User: The target is a bacterial arsenate reductase, with this sequence: MSLTVYGIPSCGTVKKARSWLEGARRPHTFADFRQTPPSAGQVKAWVAKFGARALRNTSGGSYRALGPEKETWSEAEWTAAFADDPMLIKRPVIERDGVPVIVGWNLEDAEIKARLG

The starting nanobody, numbered sequentially along its chain, is: QVQLQESGGGLVQAGGSLRLSCAASGRTLSSYRVGWFRQAPGKEREFVAAIGGGLGATNYADSVKGRFTISRDNAKNTVYLQMNSLKPEDTAVYYCAAKELLGGDDGYQYWGQGTQVTVSS

Predicted starting complex, target first:
Amino acid sequence: MSLTVYGIPSCGTVKKARSWLEGARRPHTFADFRQTPPSAGQVKAWVAKFGARALRNTSGGSYRALGPEKETWSEAEWTAAFADDPMLIKRPVIERDGVPVIVGWNLEDAEIKARLG
Amino acid sequence: QVQLQESGGGLVQAGGSLRLSCAASGRTLSSYRVGWFRQAPGKEREFVAAIGGGLGATNYADSVKGRFTISRDNAKNTVYLQMNSLKPEDTAVYYCAAKELLGGDDGYQYWGQGTQVTVSS
Repeated sequence: MSLTVYGIPSCGTVKKARSWLEGARRPHTFADFRQTPPSAGQVKAWVAKFGARALRNTSGGSYRALGPEKETWSEAEWTAAFADDPMLIKRPVIERDGVPVIVGWNLEDAEIKARLG
Repeated sequence: QVQLQESGGGLVQAGGSLRLSCAASGRTLSSYRVGWFRQAPGKEREFVAAIGGGLGATNYADSVKGRFTISRDNAKNTVYLQMNSLKPEDTAVYYCAAKELLGGDDGYQYWGQGTQVTVSS
């Protein structure tokens, strides 16, 4: 079993998620969105799993810099935007054995354990 | 295939400015995310700045925000990195990289050869 955590290393929610994994003795690989941005195929898989709305990072500068037309974007348009600028993606995104299982870090411990297996 | 060539590096005193260019051939950069990375001797290559292909959104490493500006000139098929208020810690080989938006693997698929920037105190 392998876990991959995607995000920005300085992000508070990413730090919380990684610290939780370390405390639970669950090894993981970290993928920095800026150093190694996700492929278009990965972004499509994340959108298929969570929906574009759940993946939006609405609190960041990248989101605020988008024009008002973003309010009418389709899921395909959001998928293209995420692939173009991964800073629009909520973090962390966590994959288990290459399958997306968690976005964000706001679940109870029992639910986290259920998704991580 | 896209080929990338960096230019504009050199020796500059602290507080000075340089403008790096990343010129592309083979394909237009208008549909690529383009990033600048740098690597100092003995250190890992690190992200500096990027500009998106579609929306043109920019992002900067914290260490360069407010000092560096990335921009794109599609008519010249070139991406620029304007570096102001340079510090000795900015000394590195600077690489341009391009990422396909519609396909490809994780990360950046095309890389230039690099251009040396040396900031003296």

Expert: Every structure and binding outcome here comes from prediction, and none has been measured.

User: The first round makes the binder replacements Arg33→Lys in CDR1 and Asp106→His in CDR3. What happens?

Expert: Arg33 forms a salt bridge with target Asp85, hydrogen-bonds to the Asp84 backbone and rests against Pro86. Asp106 hydrogen-bonds to the backbone of target Ser39. The pair is predicted to be severely damaging, with no reliable bound structure. Lysine keeps the charge but lacks arginine's broad hydrogen-bonding head, which may matter, though histidine could equally be responsible.

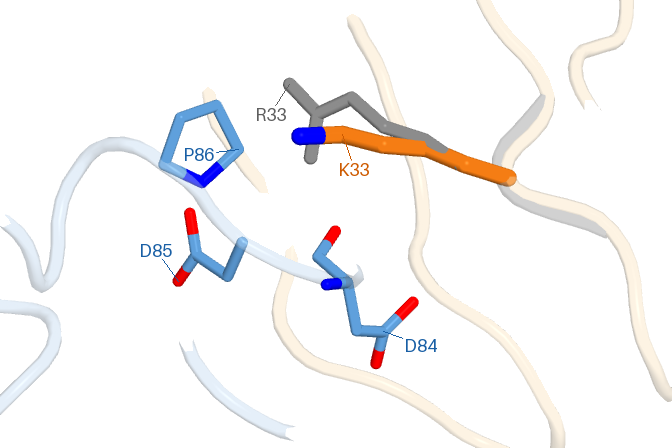
Arg33→Lys beside target Asp84, Asp85 and Pro86, with the old side chain gray, the new one orange and target residues blue. Dashes in these pictures mark polar contacts in a single prediction; the discussion ignores those that don't recur across predictions.

User: What about Gly56→Tyr in CDR2 with Gly103→Phe in CDR3?

Expert: Gly56 only grazes target Asp84, and Gly103 grazes Ala40. The modelled interface deteriorates sharply, and the binder finds no convincing placement. Either ring might crowd its loop or restrict a turn that needs glycine's flexibility.

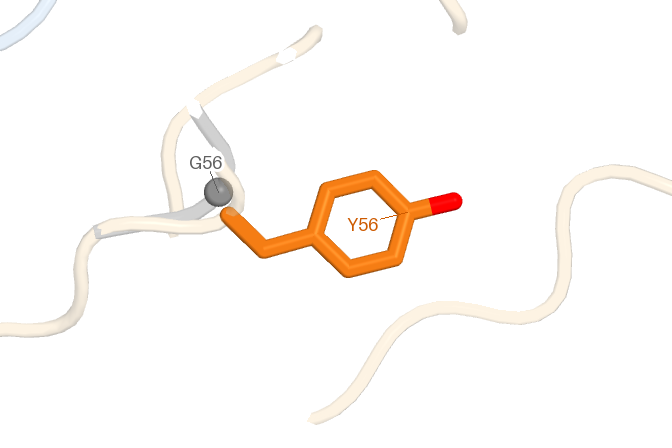
A close-up of Gly56→Tyr.

User: And Ala57→Phe alone?

Expert: Ala57, in CDR2, lies against target Asp85. This variant is expected to be a weaker binder. It docks differently, with Phe57 against Trp73, Ala80, Ala81 and Asp84, and its backbone hydrogen-bonded to Asp84. The ring finds nonpolar company, but apparently at the expense of a better overall arrangement.

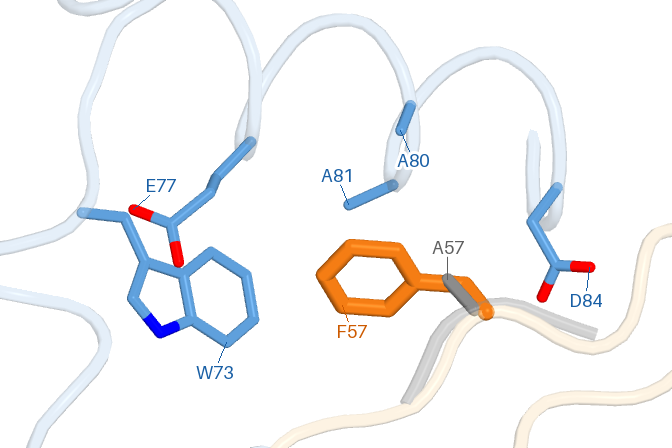
Ala57→Phe with target Trp73, Ala80, Ala81 and Asp84.

User: How do Leu55→Thr, Lys99→Val and Tyr108→Asp fare together?

Expert: In CDR2, Leu55 touches target Trp73 and makes a backbone hydrogen bond to Asp84. In CDR3, Lys99 and Tyr108 both contact target Pro37, and Lys99 hydrogen-bonds to the Pro38 backbone. Predicted affinity is far lower, and no dependable complex emerges. All three side chains shrink, plausibly stripping cover from Trp73 and Pro37, but their effects cannot be separated.

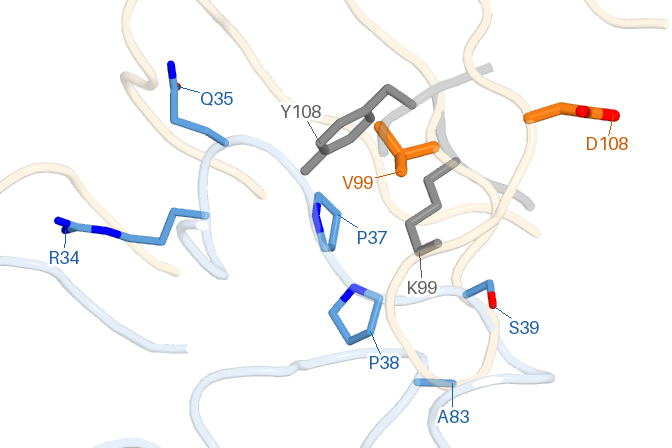
Lys99→Val and Tyr108→Asp near target Gln35, Pro37 and Pro38.

User: What does Gly107→Pro do?

Expert: Gly107, in CDR3, shares a backbone-to-backbone hydrogen bond with target Pro37. The replacement is predicted to be highly damaging, leaving the binding mode unresolved. Proline has no backbone NH to donate and stiffens the chain, so it probably cannot reproduce that pairing.

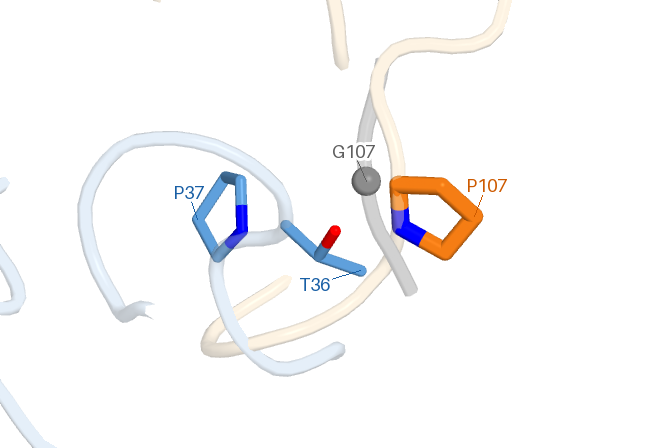
Gly107→Pro beside target Thr36 and Pro37.

User: And Tyr108→Gln?

Expert: The Tyr108 side chain sits against target Pro37. With glutamine, the design is expected to be a much weaker binder, and it has no trustworthy docked position. Aromatic rings stack well on proline, and a flexible polar amide is probably a poor substitute.

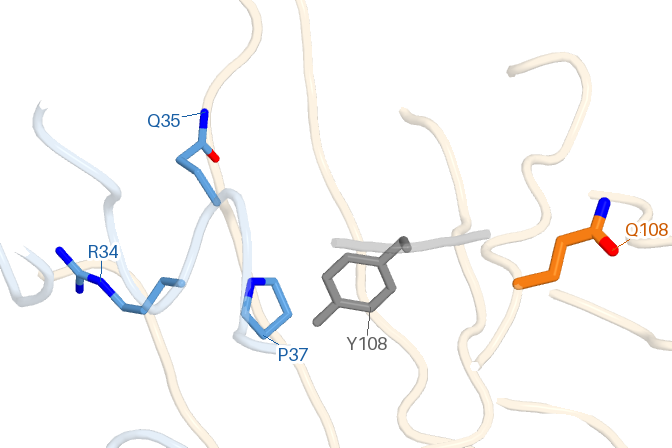
Tyr108→Gln near target Arg34, Gln35 and Pro37.

User: What comes of Asp105→Ser?

Expert: Asp105, in CDR3, has only a glancing contact with target Ser39. The modelled interface improves, and this becomes the working design. Ser105 remains just as peripheral, while binder Leu55 gains contact with target Ala81. Removing a charge beside Asp106 might help the loop settle, but the local contacts do not explain the gain.

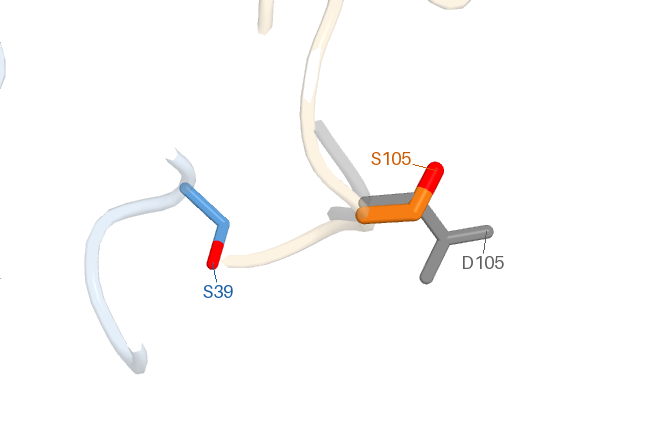
Asp105→Ser beside target Ser39.

User: How about Leu55→Glu with Asn59→Trp, both in CDR2?

Expert: Leu55 now touches target Trp73 and Ala81 and keeps its backbone bond to Asp84. Asn59 just brushes Asp85 and Met87. Predicted affinity drops steeply. The binder shifts, leaving Glu55 without a lasting contact and putting Trp59 against Trp73, Ala80, Ala81 and Asp84. Glutamate likely suits this greasy patch with its acidic neighbor poorly, and tryptophan may take over the patch as Phe57 does.

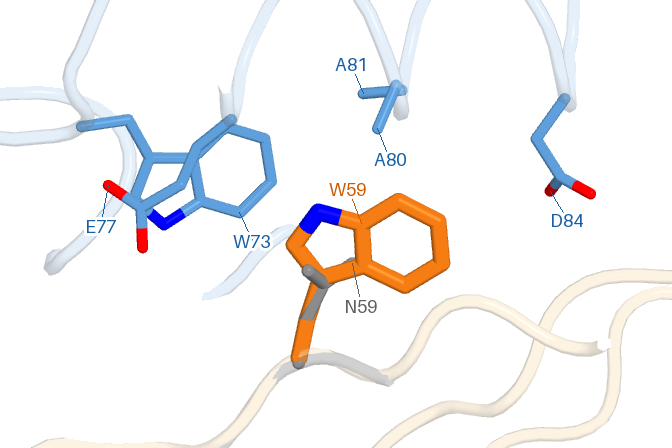
Asn59→Trp with target Trp73, Ala80, Ala81 and Asp84.

User: What about Leu55→Phe with Leu101→Pro?

Expert: Leu55 has those same contacts, and Leu101, in CDR3, leans on target Asp84. The combination is predicted to be advantageous, so both replacements enter the working design. Phe55 contacts target Leu66, while Pro101 only skims Ala40 and Ala83. Binder Arg33 gains a salt bridge to Asp85 relative to the previous working design, and Asn59 reaches Arg34, though Ala57 leaves Asp85. Phenylalanine keeps its position hydrophobic and proline may brace CDR3, but this round cannot tell which helps.

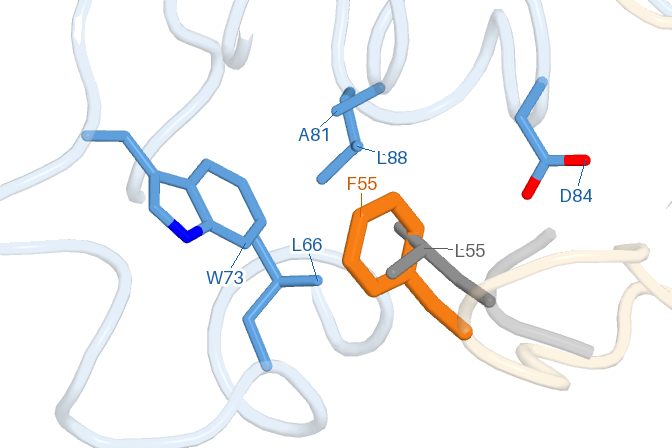
Leu55→Phe among target Leu66, Trp73, Ala81 and Asp84.

User: And Gly103→Ser?

Expert: In the working design, the Gly103 backbone hydrogen-bonds to the backbone of target Ala40. Serine is predicted to be tolerated, with no real change, so glycine stays. The bond persists, suggesting that a small side chain fits here without adding much.

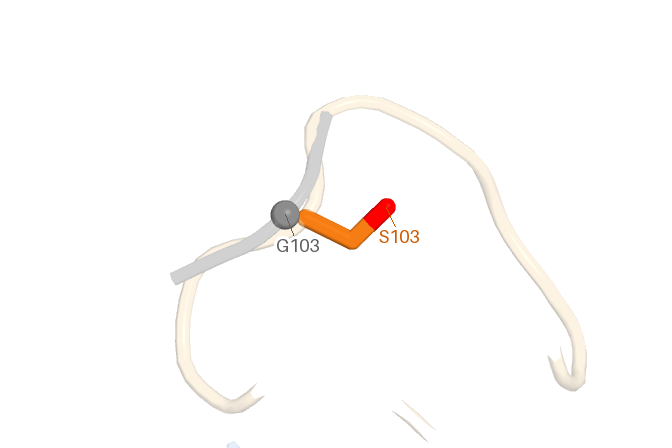
A close-up of Gly103→Ser.

User: What happens with Lys99→Arg, Asp106→Glu and Gly107→Glu?

Expert: Lys99 contacts target Pro37 and the Pro38 backbone, Asp106 now nestles against Thr36 and Pro38, and Gly107 pairs with the Pro37 backbone. The modelled interface deteriorates badly, with no credible docking. A side chain at 107 could obstruct the close backbone approach, although the other replacements may contribute.

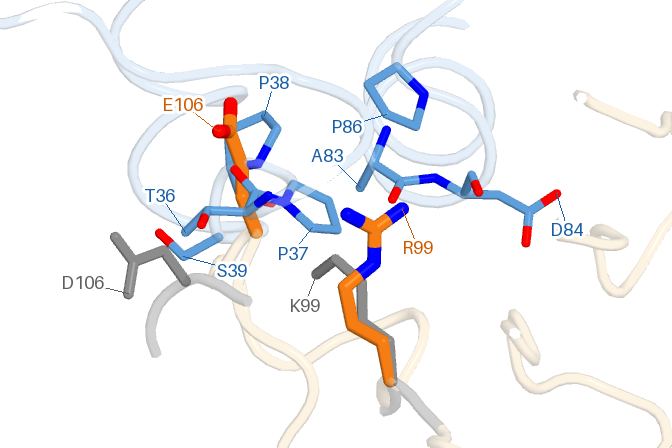
Asp106→Glu and Lys99→Arg near target Thr36, Pro37, Pro38 and Ser39.

User: How does Gly53→Tyr do?

Expert: Gly53, in CDR2, makes a backbone hydrogen bond to target Asp84. A far weaker binder is expected, and the prediction settles on no clear complex. The loop probably approaches too closely here to accommodate a ring.

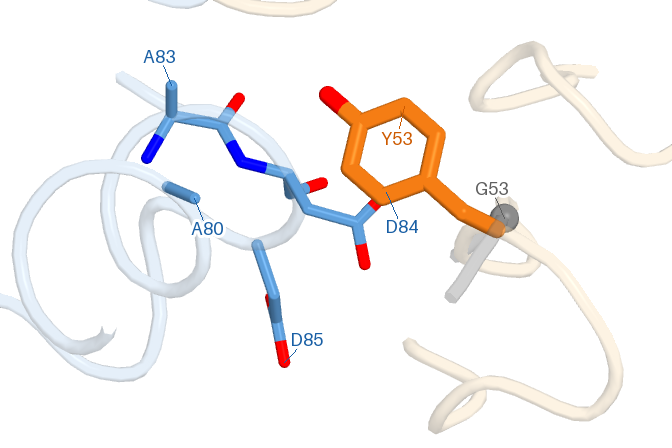
Gly53→Tyr near target Ala80, Ala83, Asp84 and Asp85.

User: And Lys99→Arg with Asp106→Gly?

Expert: Both binder residues engage the target's proline loop, Lys99 at Pro37 and Pro38, and Asp106 at Thr36 and Pro38. Predicted affinity is lower. Arg99 keeps lysine's contacts and adds a hydrogen bond to the Ala83 backbone, but Gly106 merely skirts Pro37, Pro38 and Ser39. Binder Arg33, Leu102 and Gly104 gain contacts with Asp85, Ala80 and Ala40, respectively, yet Arg33, Gly53 and Gly54 lose their hydrogen bonds to Asp84. That loosening may outweigh the gains.

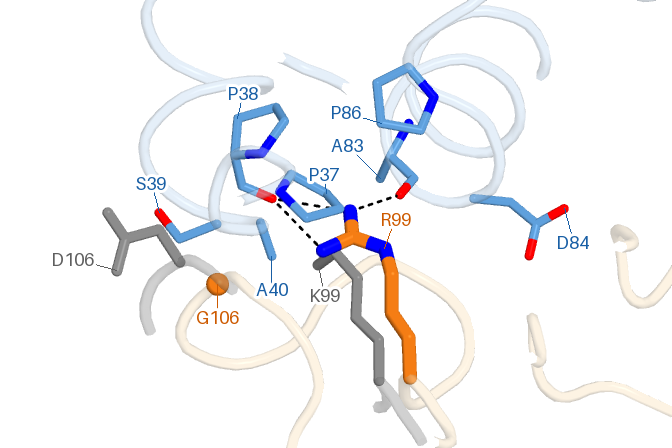
Lys99→Arg and Asp106→Gly near target Pro37, Pro38, Ser39 and Ala83.

User: What of Asp106→Trp with Tyr108→Ile?

Expert: Asp106 lies along target Thr36 and Pro38, and Tyr108 covers Pro37. These replacements are predicted to be very damaging, and the bound arrangement becomes uncertain. Tryptophan may be too bulky, and isoleucine, though hydrophobic, lacks a flat face for the proline. Either could account for the loss.

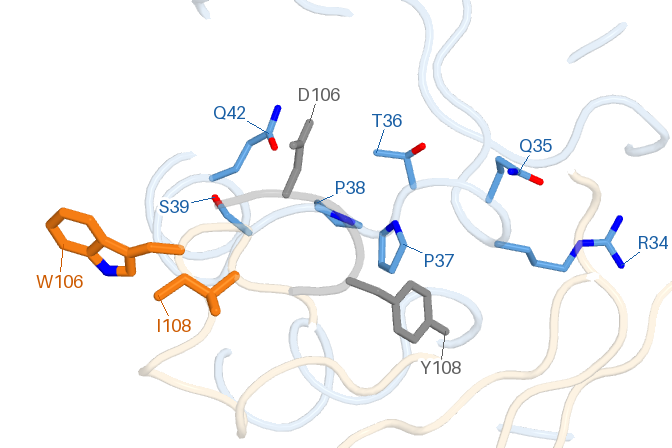
Asp106→Trp and Tyr108→Ile near target Thr36, Pro37 and Pro38.

User: What does Lys99→Arg do by itself?

Expert: Lys99 reaches across target Pro37 to hydrogen-bond with the Pro38 backbone. Predicted affinity is essentially unchanged, and the working design keeps lysine. Arginine makes the same contacts, so either long, basic side chain seems to serve. This points to Asp106→Gly as the likely liability in that earlier pair, and to the glutamates in the earlier triple.

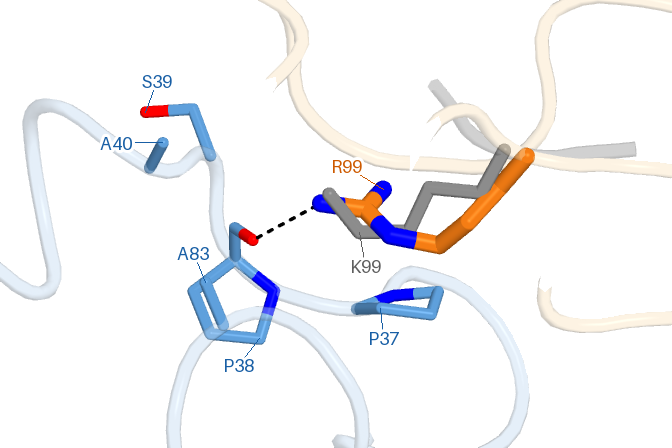
Lys99→Arg near target Pro37, Pro38 and Ala83.

User: And the reversal Phe55→Leu?

Expert: Phe55 rests on target Leu66. The reversal is predicted to be tolerated, leaving things about level, so phenylalanine remains. Leu55 also touches Leu66 and makes a backbone hydrogen bond to Asp84. Since either hydrophobic residue serves, the earlier gain probably owes more to Leu101→Pro.

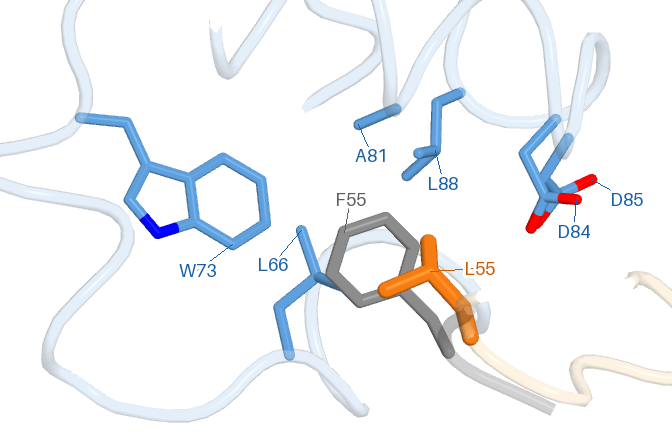
Phe55→Leu among target Leu66, Trp73, Ala81 and Asp84.

User: What about Gly53→Lys?

Expert: Gly53 holds target Asp84 through a backbone hydrogen bond. The modelled interface deteriorates greatly. Lys53 lies against Asp84 without forming a salt bridge. Binder Arg33 gains contact with Asp85, but Gly54 loses its bond to Asp84, Asn59 leaves Arg34, and Lys99 loses its bond to Pro38. Taken with the tyrosine result, this suggests there is little room for a large side chain, even one of complementary charge.

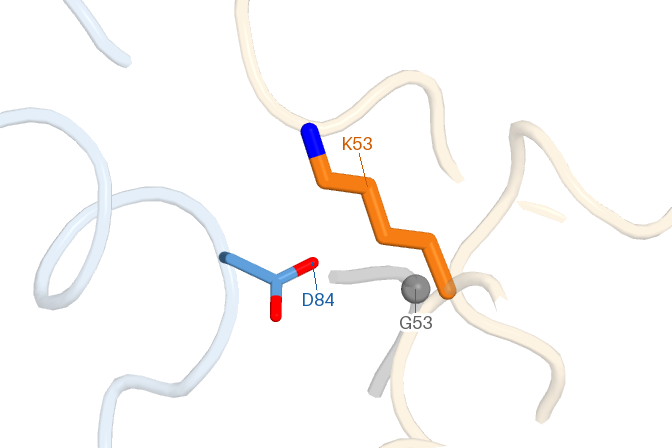
Gly53→Lys beside target Asp84.

User: How do Asn59→Asp, Lys99→Arg and Gly103→Ser fare together?

Expert: Asn59 touches target Arg34 and Met87, Lys99 engages Pro37 and Pro38, and Gly103 pairs with the Ala40 backbone. This variant is expected to be a stronger binder and becomes the working design. Asp59 forms a salt bridge with Arg34 and still touches Met87, while Arg99 and Ser103 preserve the old contacts. Binder Arg33, Ala57 and Leu102 gain contacts with Asp85, Ser62 and Ala80, respectively, and Phe47 loses a backbone bond to Gln35. The other two replacements are each neutral alone, so the new charge pair is the likeliest cause, although Asp59 is never tested separately.

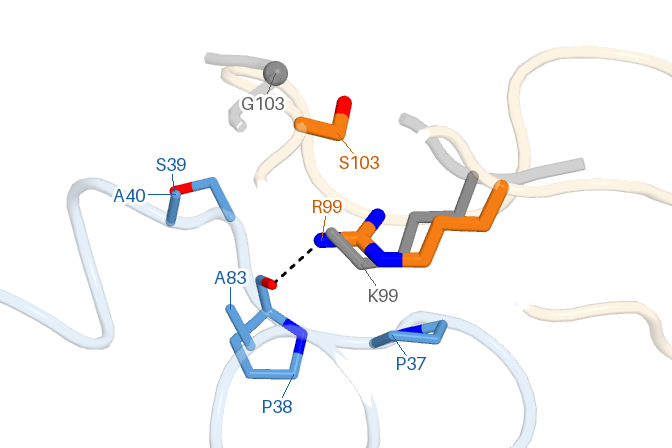
Lys99→Arg and Gly103→Ser near target Pro37, Pro38 and Ala40.

User: Which design comes out best, and what does this target want?

Expert: The best carries Leu55→Phe, Asn59→Asp, Lys99→Arg, Leu101→Pro, Gly103→Ser and Asp105→Ser. Its predicted affinity is far higher than the starting design's, and its interface is modelled with confidence. Its sequence is: QVQLQESGGGLVQAGGSLRLSCAASGRTLSSYRVGWFRQAPGKEREFVAAIGGGFGATDYADSVKGRFTISRDNAKNTVYLQMNSLKPEDTAVYYCAAREPLSGSDGYQYWGQGTQVTVSS

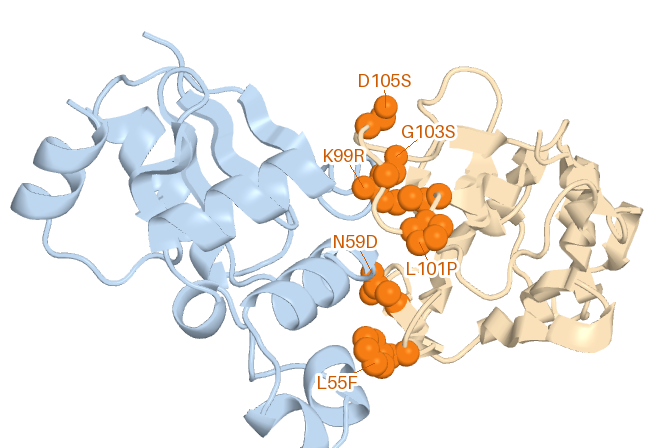
The whole final complex, with the target pale blue, the binder pale orange and side chains that differ from the start as orange spheres.

The predictions favor a close grip on two stretches of the target. Around target Asp84 to Pro86, they favor binder Arg33 for its salt bridge, with Gly53 and Gly54 allowing backbone hydrogen bonds. Nearby, binder position 55 suits leucine or phenylalanine, the latter meeting Leu66, Trp73 and Ala81 in the final complex.

Along target Arg34 to Ala40, they favor an acidic binder residue at 59 opposite Arg34, lysine or arginine at 99, aspartate at 106, glycine at 107 and tyrosine at 108 against Pro37. Proline at 101 and serine at 105 appear helpful despite little direct contact, and 103 accepts glycine or serine. Binder framework residues Phe37, Arg45, Phe47 and Tyr60 also contact Arg34 or Gln35, but are never varied.

The predictions argue against large side chains at binder positions 53 and 57, proline at 107, and giving up the ring at 108 or the side chain at 106. Polar residues at 55 and rings at 56, 59, 103 or 106 also look unfavorable, though they appear only in combinations.